Side-chain swaps in an antibody Fv directed at a bacterial antitoxin

The target is a bacterial antitoxin: MGTMEDRIIVNPKIMLGKPVIKGTRITVEVILEKLAAGFTKEEILLDYPRLTEKDVHAVLEYASKLVRKLEPPKYAQTPFAKISR

The starting Fv is: VH: QVQLVQSGGEVKKPGASVKVSCKASGYTFTDYPISWVRQAPGQGLEWMGWIYAPDGRANYEQKFQGRVTMTTDTSTGTAYMELRSLTSDDTAVYYCARGLYDEDLGIYTDAFGVWGQGTTVTVSS VL: DIQLTQSPDSLAVSLGERATINCKSSQSLSLFDPDDNELAWYQQKPGQPPKLLIYWASTRASGVPDRFSGSGSGTDFTLTISSLQAEDVAVYYCQQDLKSRYTFGGGTKVDIK

The predicted pose of the binder on its target:
């Protein structure tokens, strides 16, 4: 069970301090952008030979933890907005 | 001392196959992909593909897809490249190569800092 | 795939003079920061494997003399030998390591004039 702390680092000298996969200049952001554009995990791993499946999972876990810490949107407390859609 | 030592040169007939070995030493074999690069006489460098030992993933240059197989044996720290259906156009020196680790930043790169000595494969009738 | 075009194909330079080799990429080799480029330079002498000179466009590999320098960003890169020595007669190649499948330039032969 790898965690994002073991695989994701922030170093001001690397990519201007953007979160990267440890040992690379590959940002969490670029991996998320590729996944959002419809690239599969397997396609991403062909572009980056040293990355592993655990690294891609760590990117997703990092993003999930950031989202979990955010406050729920205020409109989730306004049921009329859902009905009027 | 980091080294990549390759198998000896070979003479082959058209239609045959060749399998070149590349024994790594002086580092943790599974930390780096191994790339294969060839060079025909008087020509430039041509990247053929890479193999990553921990999960066996390989990515081959398009012109070799279907004719090349790259493998590893992690117990001996050895990479292999097999090229099938040889023609005279496959006459070349075949190199294995490994990327670099930048100690200042703690980053791996696929600029090839370590090369094998090369294996000459001659394909003639 | 990313194509790399080197120029000139060959170059003759007097001892002690400056040699300049260009590499042009079909796609940008910059990462998010324009100063972060995935380009390497190699020197190859007859009968020898290539030797890494420069990586990340401008970072000199360990043991490489100060007269070798790399510059450029994006699609245009230069290898400079500030004062050519006899032992610098070789073929020089650029290589991109931004995306697998990696590619090399066609090479530039440097000779003494």
């Amino acid at each position: 069970m790898g965690t994002m702390e073991d695989r994701i680092i922030v170093n001001p000298k690397i990519m201007l301090g953007k979160p990267v996969i440890k040992g690379t200049r590959i940002t969490v952001e670029v991996i998320l952008e590729k996944l959002a554009a419809g690239f599969t995990k397997e396609e991403i791993l062909l572009d980056y030979p040293r990355l592993t499946e655990k690294d891609v999972h760590a990117v997703l876990e990092y993003a999930s933890k950031l989202v979990r810490k955010l406050e729920p949107p205020k409109y989730a407390q306004t049921p009329f907005a859902k009905i009027s859609r | 001392q980091v080294q990549l030592v390759q198998s000896g040169g070979e003479v082959k007939k058209p239609g045959a196959s060749v399998k070149v070995s590349c024994k790594a030493s002086g580092y943790t074999f599974t930390d780096y992909p191994i790339s294969w690069v060839r060079q025909a006489p008087g020509q430039g460098l041509e990247w053929m593909g890479w193999i990553y030992a921990p999960d066996g993933r390989a990515n081959y240059e398009q012109k070799f897809q279907g004719r090349v197989t790259m493998t590893t044996d992690t117990s001996t720290g050895t990479a292999y490249m097999e090229l099938r259906s040889l023609t005279s156009d496959d006459t070349a020196v075949y190199y294995c190569a490994r990327g670099l680790y930048d100690e200042d930043l703690g980053i791996y790169t696929d600029a090839f800092g370590v090369w094998g000595q090369g294996t000459t494969v001659t394909v003639s009738s | 795939d990313i194509q790399l075009t080197q120029s000139p194909d060959s170059l003759a330079v007097s001892l002690g003079e400056r040699a300049t080799i260009n590499c042009k990429s079909s796609q940008s080799l910059s990462l998010f920061d324009p100063d972060d480029n995935e380009l390497a330079w190699y020197q190859q002498k007859p009968g020898q494997p290539p030797k890494l000179l420069i990586y990340w466009a401008s970072t000199r590999a360990s043991g490489v003399p100060d007269r070798f320098s790399g510059s450029g960003s994006g699609t245009d890169f230069t290898l400079t030998i500030s004062s050519l020595q006899a032992e610098d007669v070789a073929v020089y190649y650029c290589q991109q390591d931004l995306k697998s499948r990696y590619t090399f330039g066609g090479g530039t032969k440097v000779d003494i004039k």

The site combines the target's K13–K18 and G23–T27 loop segments with a helix end and adjoining loop at L45–T52. Heavy CDR-H1 and CDR-H2 cover the region around L46, P49 and R50, and CDR-H3 lies against I14 and G23–R25. Light CDR-L1 meets M15, L16, K18 and R25, while CDR-L3 reaches D47 and P49.

Binder residues are marked heavy or light and numbered sequentially along each chain; unmarked residues belong to the target. Every structure and outcome here comes from computation rather than laboratory measurement. Each trial modifies the reference, which is the best design so far.

1. Heavy N59→K, in CDR-H2, is expected to enhance affinity. The asparagine rests against L46 and hydrogen-bonds to its backbone. Lysine keeps the packing and trades the bond for a salt bridge with D47, suggesting that a long, positive side chain suits this acidic helix end. The variant becomes the reference.

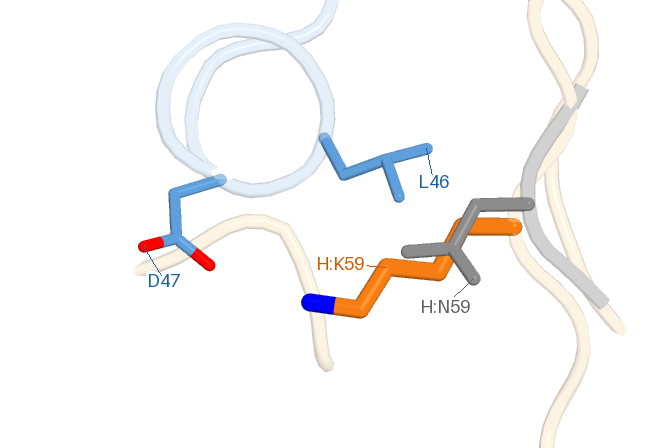
Heavy N59→K beside L46 and D47, with the old side chain gray, the new one orange and target residues blue. Each close-up shows one of several predicted models, with close polar atoms joined by dashes; a bond that most other predictions lack is treated as absent in the text.

2. Heavy K59→N, heavy I107→P in CDR-H3 and light D33→G in CDR-L1 are together expected to reduce affinity greatly. The old residues supply the D47 salt bridge, packing against I14 and G23–R25, and contact with L16, respectively. The variant cannot be placed reliably on the target, so its contacts are unknown and no single swap can be blamed.

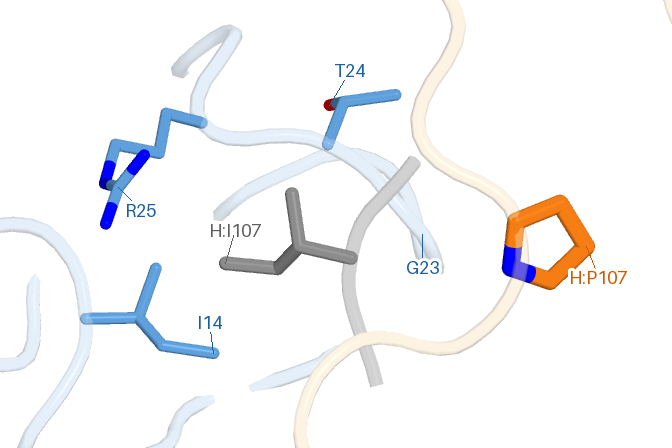
Heavy I107→P near I14, G23, T24 and R25, with the variant laid onto the earlier pose.

3. With heavy D110→N in CDR-H3, light N37→S in CDR-L1 and light K99→L in CDR-L3, predicted affinity is essentially unchanged. The leucine settles against D47 and Y48, where the lysine has no lasting contact. The serine only grazes R25, and heavy position 110 loses a marginal contact with P49. The added packing brings no net benefit, and the reference stands.

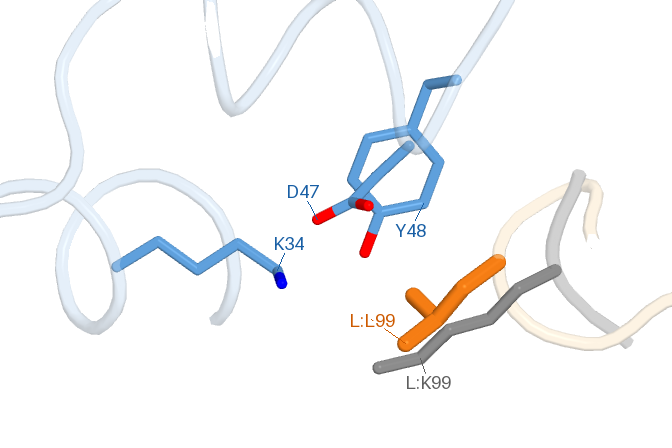
Light K99→L with K34, D47 and Y48.

4. Pairing light F32→N in CDR-L1 with light K99→L is expected to reduce affinity. The phenylalanine ring covers M15, L16 and K18, whereas the smaller, polar asparagine meets V30 instead. The leucine again reaches D47 and Y48, and heavy D110 gains a salt bridge with R50, but these gains apparently fail to repay the lost packing.

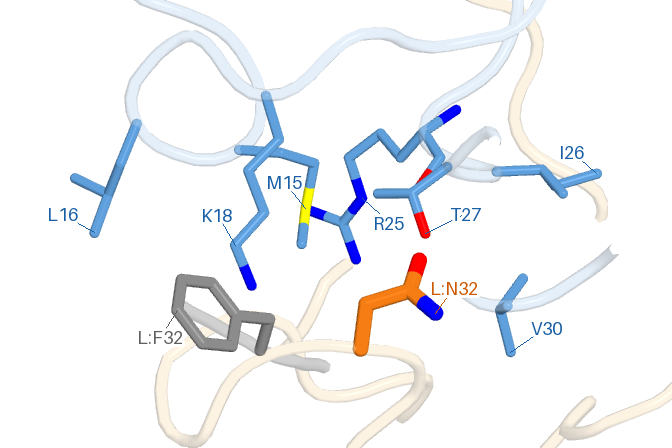
Light F32→N among M15, L16, K18 and V30.

5. Light F32→N, light N37→S and light K99→L together are expected to enhance affinity. Light N32 now lies against M15, and light L99 against D47 and Y48. The backbones of light S37 and light D33 gain hydrogen bonds to R25 and K18, respectively, although light D36 loses its salt bridge with R25. Only the serine separates this variant from trial 4, so it makes the difference here, perhaps by letting CDR-L1 reseat. Trial 3 suggests that its benefit depends on the accompanying residues. All three swaps are carried forward.

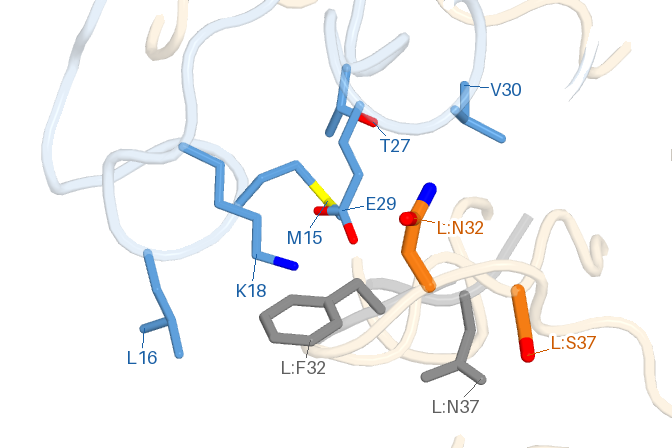
Light F32→N and light N37→S with M15, L16, K18 and V30.

6. Light P34→W, in CDR-L1, is expected to reduce affinity. Proline sits against M15 and L16, while the bulky tryptophan reaches V30 and K34 and hydrogen-bonds to E33. The bond from light D33 to K18 disappears. A compact, rigid residue probably holds this loop in a more useful shape.

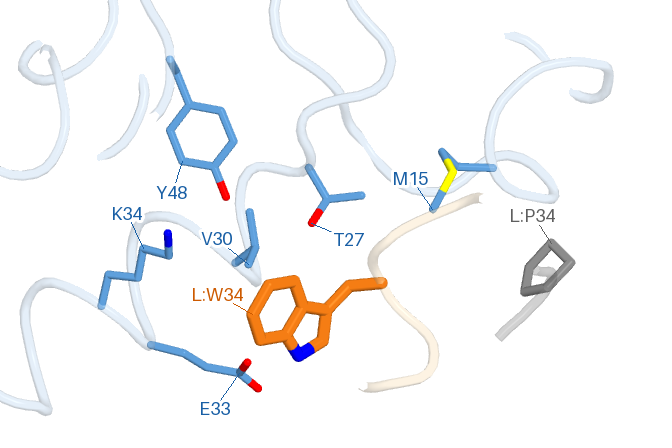
Light P34→W near M15, V30, E33 and K34, with the old binder laid onto the new pose.

7. A large reduction in affinity is expected from heavy L105→S and heavy Y108→F in CDR-H3, combined with light S100→I in CDR-L3. In the reference, the leucine contacts K13, the tyrosine G23 and R50, and the serine P49 and the L46 backbone. No trustworthy arrangement emerges for the variant, leaving the cause unresolved.

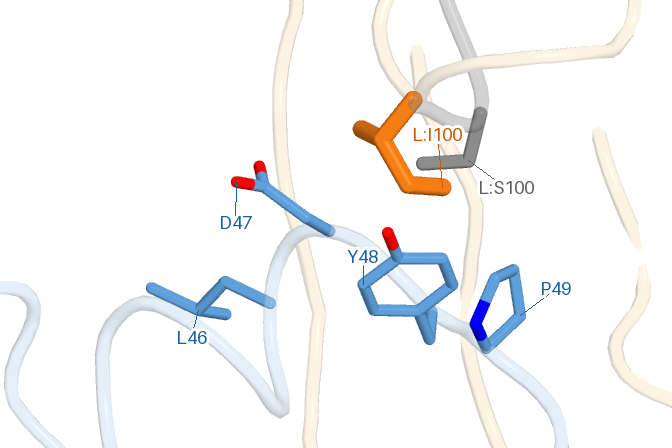
Light S100→I beside L46, D47, Y48 and P49.

8. On its own, light D33→G is expected to reduce affinity. The backbone bond to K18 is lost, as are the packing of light P34 against M15 and L16 and the bond from light S37 to R25. Glycine has the backbone atoms needed for the K18 bond, so greater loop flexibility is a plausible cause.

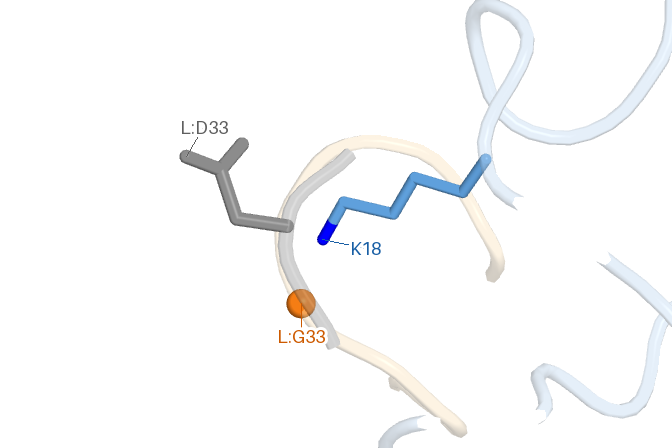
Light D33→G next to K18.

9. Heavy Y52→H in CDR-H2, with heavy L105→S, is expected to reduce affinity. Histidine hydrogen-bonds to the P49 backbone, where tyrosine only brushes P49 and R50. Serine, however, gives up the leucine's packing against K13 and scarcely reaches I14. Bonds from heavy K59 to L46 and light D33 to K18 also vanish. The two swaps' effects cannot be separated.

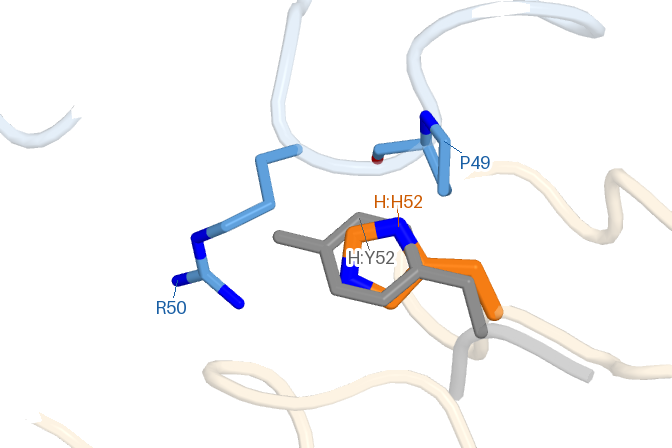
Heavy Y52→H with P49 and R50.

10. Light N32→Y, light P34→N and light S100→G are expected to leave affinity about the same. Both CDR-L1 positions loosen their hold on M15, and the K18 bond is lost. In CDR-L3, glycine replaces the serine's L46 and P49 contacts with a backbone-to-backbone hydrogen bond to D47. Gains and losses may cancel, and the reference is kept.

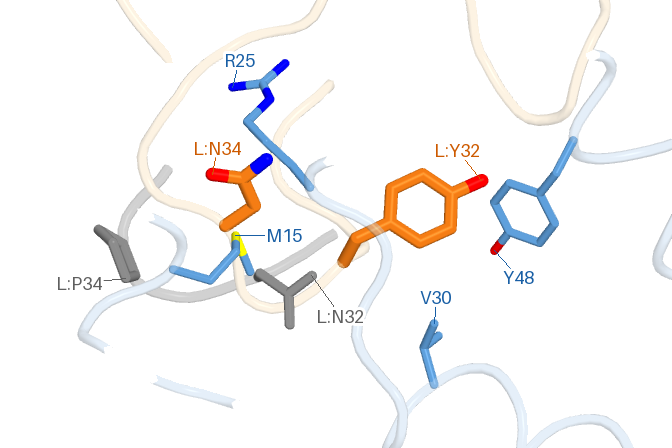
Light P34→N and light N32→Y near M15, R25, V30 and Y48, with the old binder laid onto the new pose.

11. Heavy D31→T and heavy Y32→L in CDR-H1, with light S37→R, are expected to reduce affinity sharply. The leucine packs more closely against R50 than the tyrosine, but the threonine loses the aspartate's backbone bond to that residue. Light R37 loses the serine's bond to R25. Removing negative charge and adding positive charge near target arginines may both contribute.

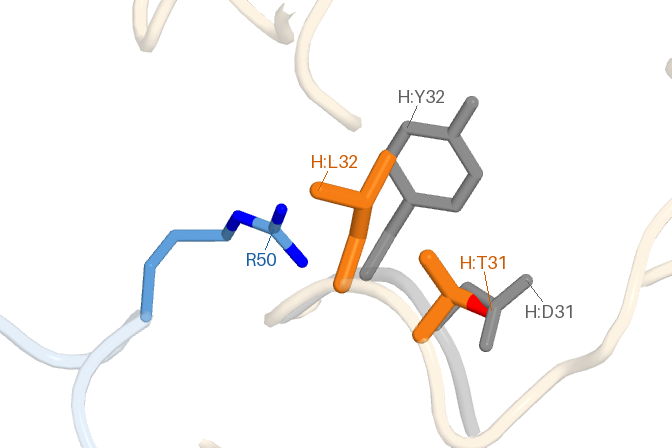
Heavy D31→T and heavy Y32→L around R50.

12. Heavy T109→V in CDR-H3 and light S100→G are jointly expected to enhance affinity. The threonine's faint contact with R50 is absent with valine, but heavy P33 and heavy Y52 now pack against that arginine. Glycine again bonds backbone to backbone with D47, possibly because lacking a side chain allows a closer approach. Neither swap is tested alone, and both enter the reference.

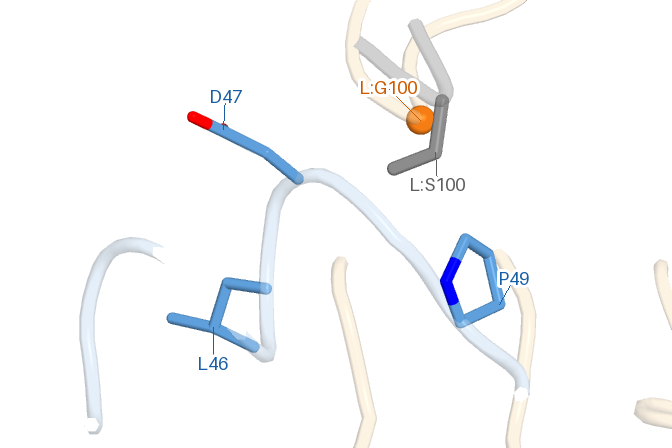
Light S100→G beside L46, D47 and P49.

13. Light N32→Y alone is expected to reduce affinity. Both side chains contact M15 and V30, but with tyrosine, light D33 loses K18 and light P34 leaves M15 and L16. In this version of the loop, the larger ring seems to displace its neighbours.

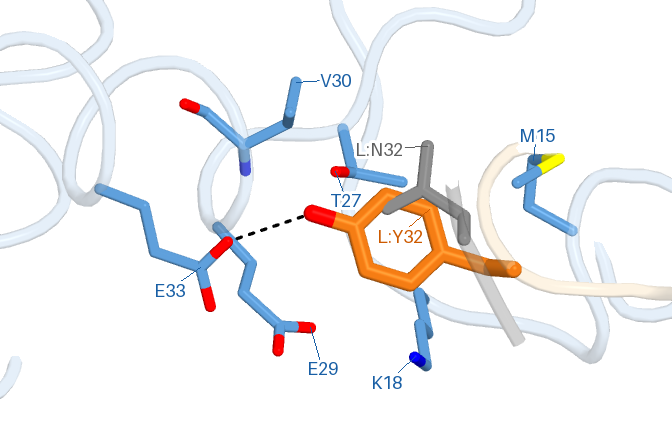
Light N32→Y among M15, K18, T27 and V30.

14. Heavy Y52→W, heavy L105→F and heavy Y108→E are expected to reduce affinity substantially. The new rings preserve contact with R50 and K13, respectively, and glutamate keeps the G23 backbone bond while adding a salt bridge with R50. Heavy K59 no longer packs against L46, but the contacts do not explain so large a loss.

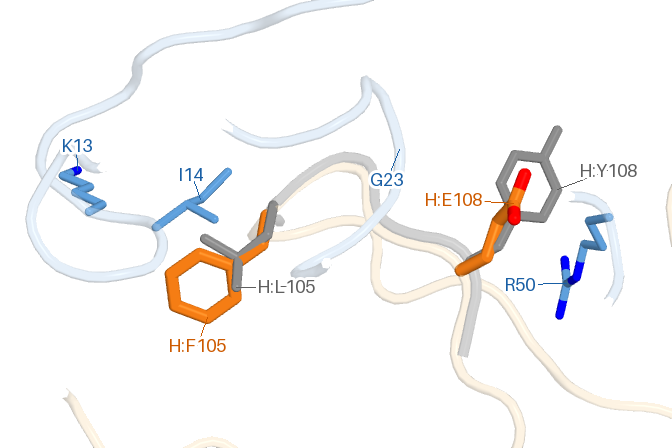
Heavy Y108→E and heavy L105→F with K13, I14, G23 and R50.

15. With heavy K59→V and the CDR-H3 swap heavy G106→T, reduced affinity is expected. Valine retains packing against L46 but cannot supply the lysine's hydrogen bond or D47 salt bridge. Light R101 takes up both interactions without rescuing the design. Threonine, like glycine, only skims G23, though it could affect the loop's shape.

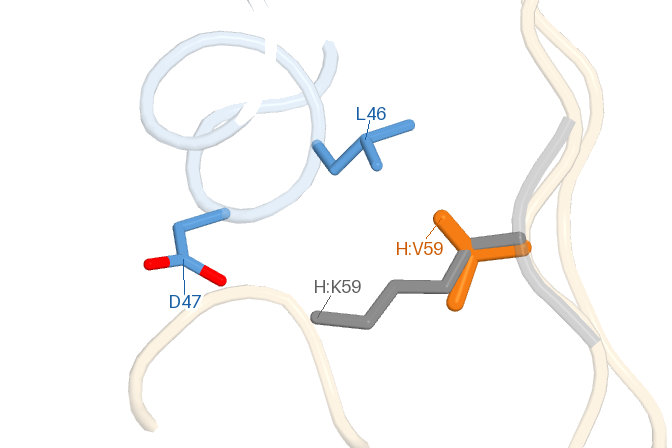
Heavy K59→V beside L46 and D47.

The best design is that of trial 12, which is expected to enhance affinity greatly over the start. It carries heavy N59→K and T109→V, and light F32→N, N37→S, K99→L and S100→G.

Its sequence is: VH: QVQLVQSGGEVKKPGASVKVSCKASGYTFTDYPISWVRQAPGQGLEWMGWIYAPDGRAKYEQKFQGRVTMTTDTSTGTAYMELRSLTSDDTAVYYCARGLYDEDLGIYVDAFGVWGQGTTVTVSS VL: DIQLTQSPDSLAVSLGERATINCKSSQSLSLNDPDDSELAWYQQKPGQPPKLLIYWASTRASGVPDRFSGSGSGTDFTLTISSLQAEDVAVYYCQQDLLGRYTFGGGTKVDIK

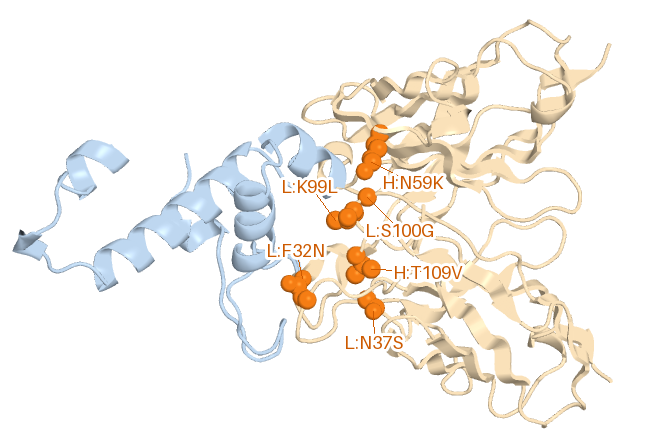
The final complex, with the target pale blue, the binder pale orange and side chains that differ from the start as orange spheres.

At the target's helix end, the predictions favor a long, positive side chain at heavy 59 for D47 and, within the combinations tried, leucine at light 99 and glycine at light 100. Around M15, K18 and R25, they favor a CDR-L1 that bonds through its backbone, with modestly sized light N32, D33, P34 and S37.

Retained residues carry much of the remaining interface, although none is tested singly. Heavy P33, W50 and Y52 offer rings to the surface formed by the target's L46, P49 and R50, and heavy R57 bonds to the nearby backbone. Hydrophobic heavy L105 and I107 and aromatic heavy Y108 lie along the target's loops, while acidic light E38 and aromatic light W56 hold R25.

The predictions disfavor adding bulky rings at light 32 or 34 in the final loop, or glycine at light 33. Combinations that replace heavy K59, L105 or Y108 also fare poorly. A new contact is of little predicted value when it comes at the expense of those around it.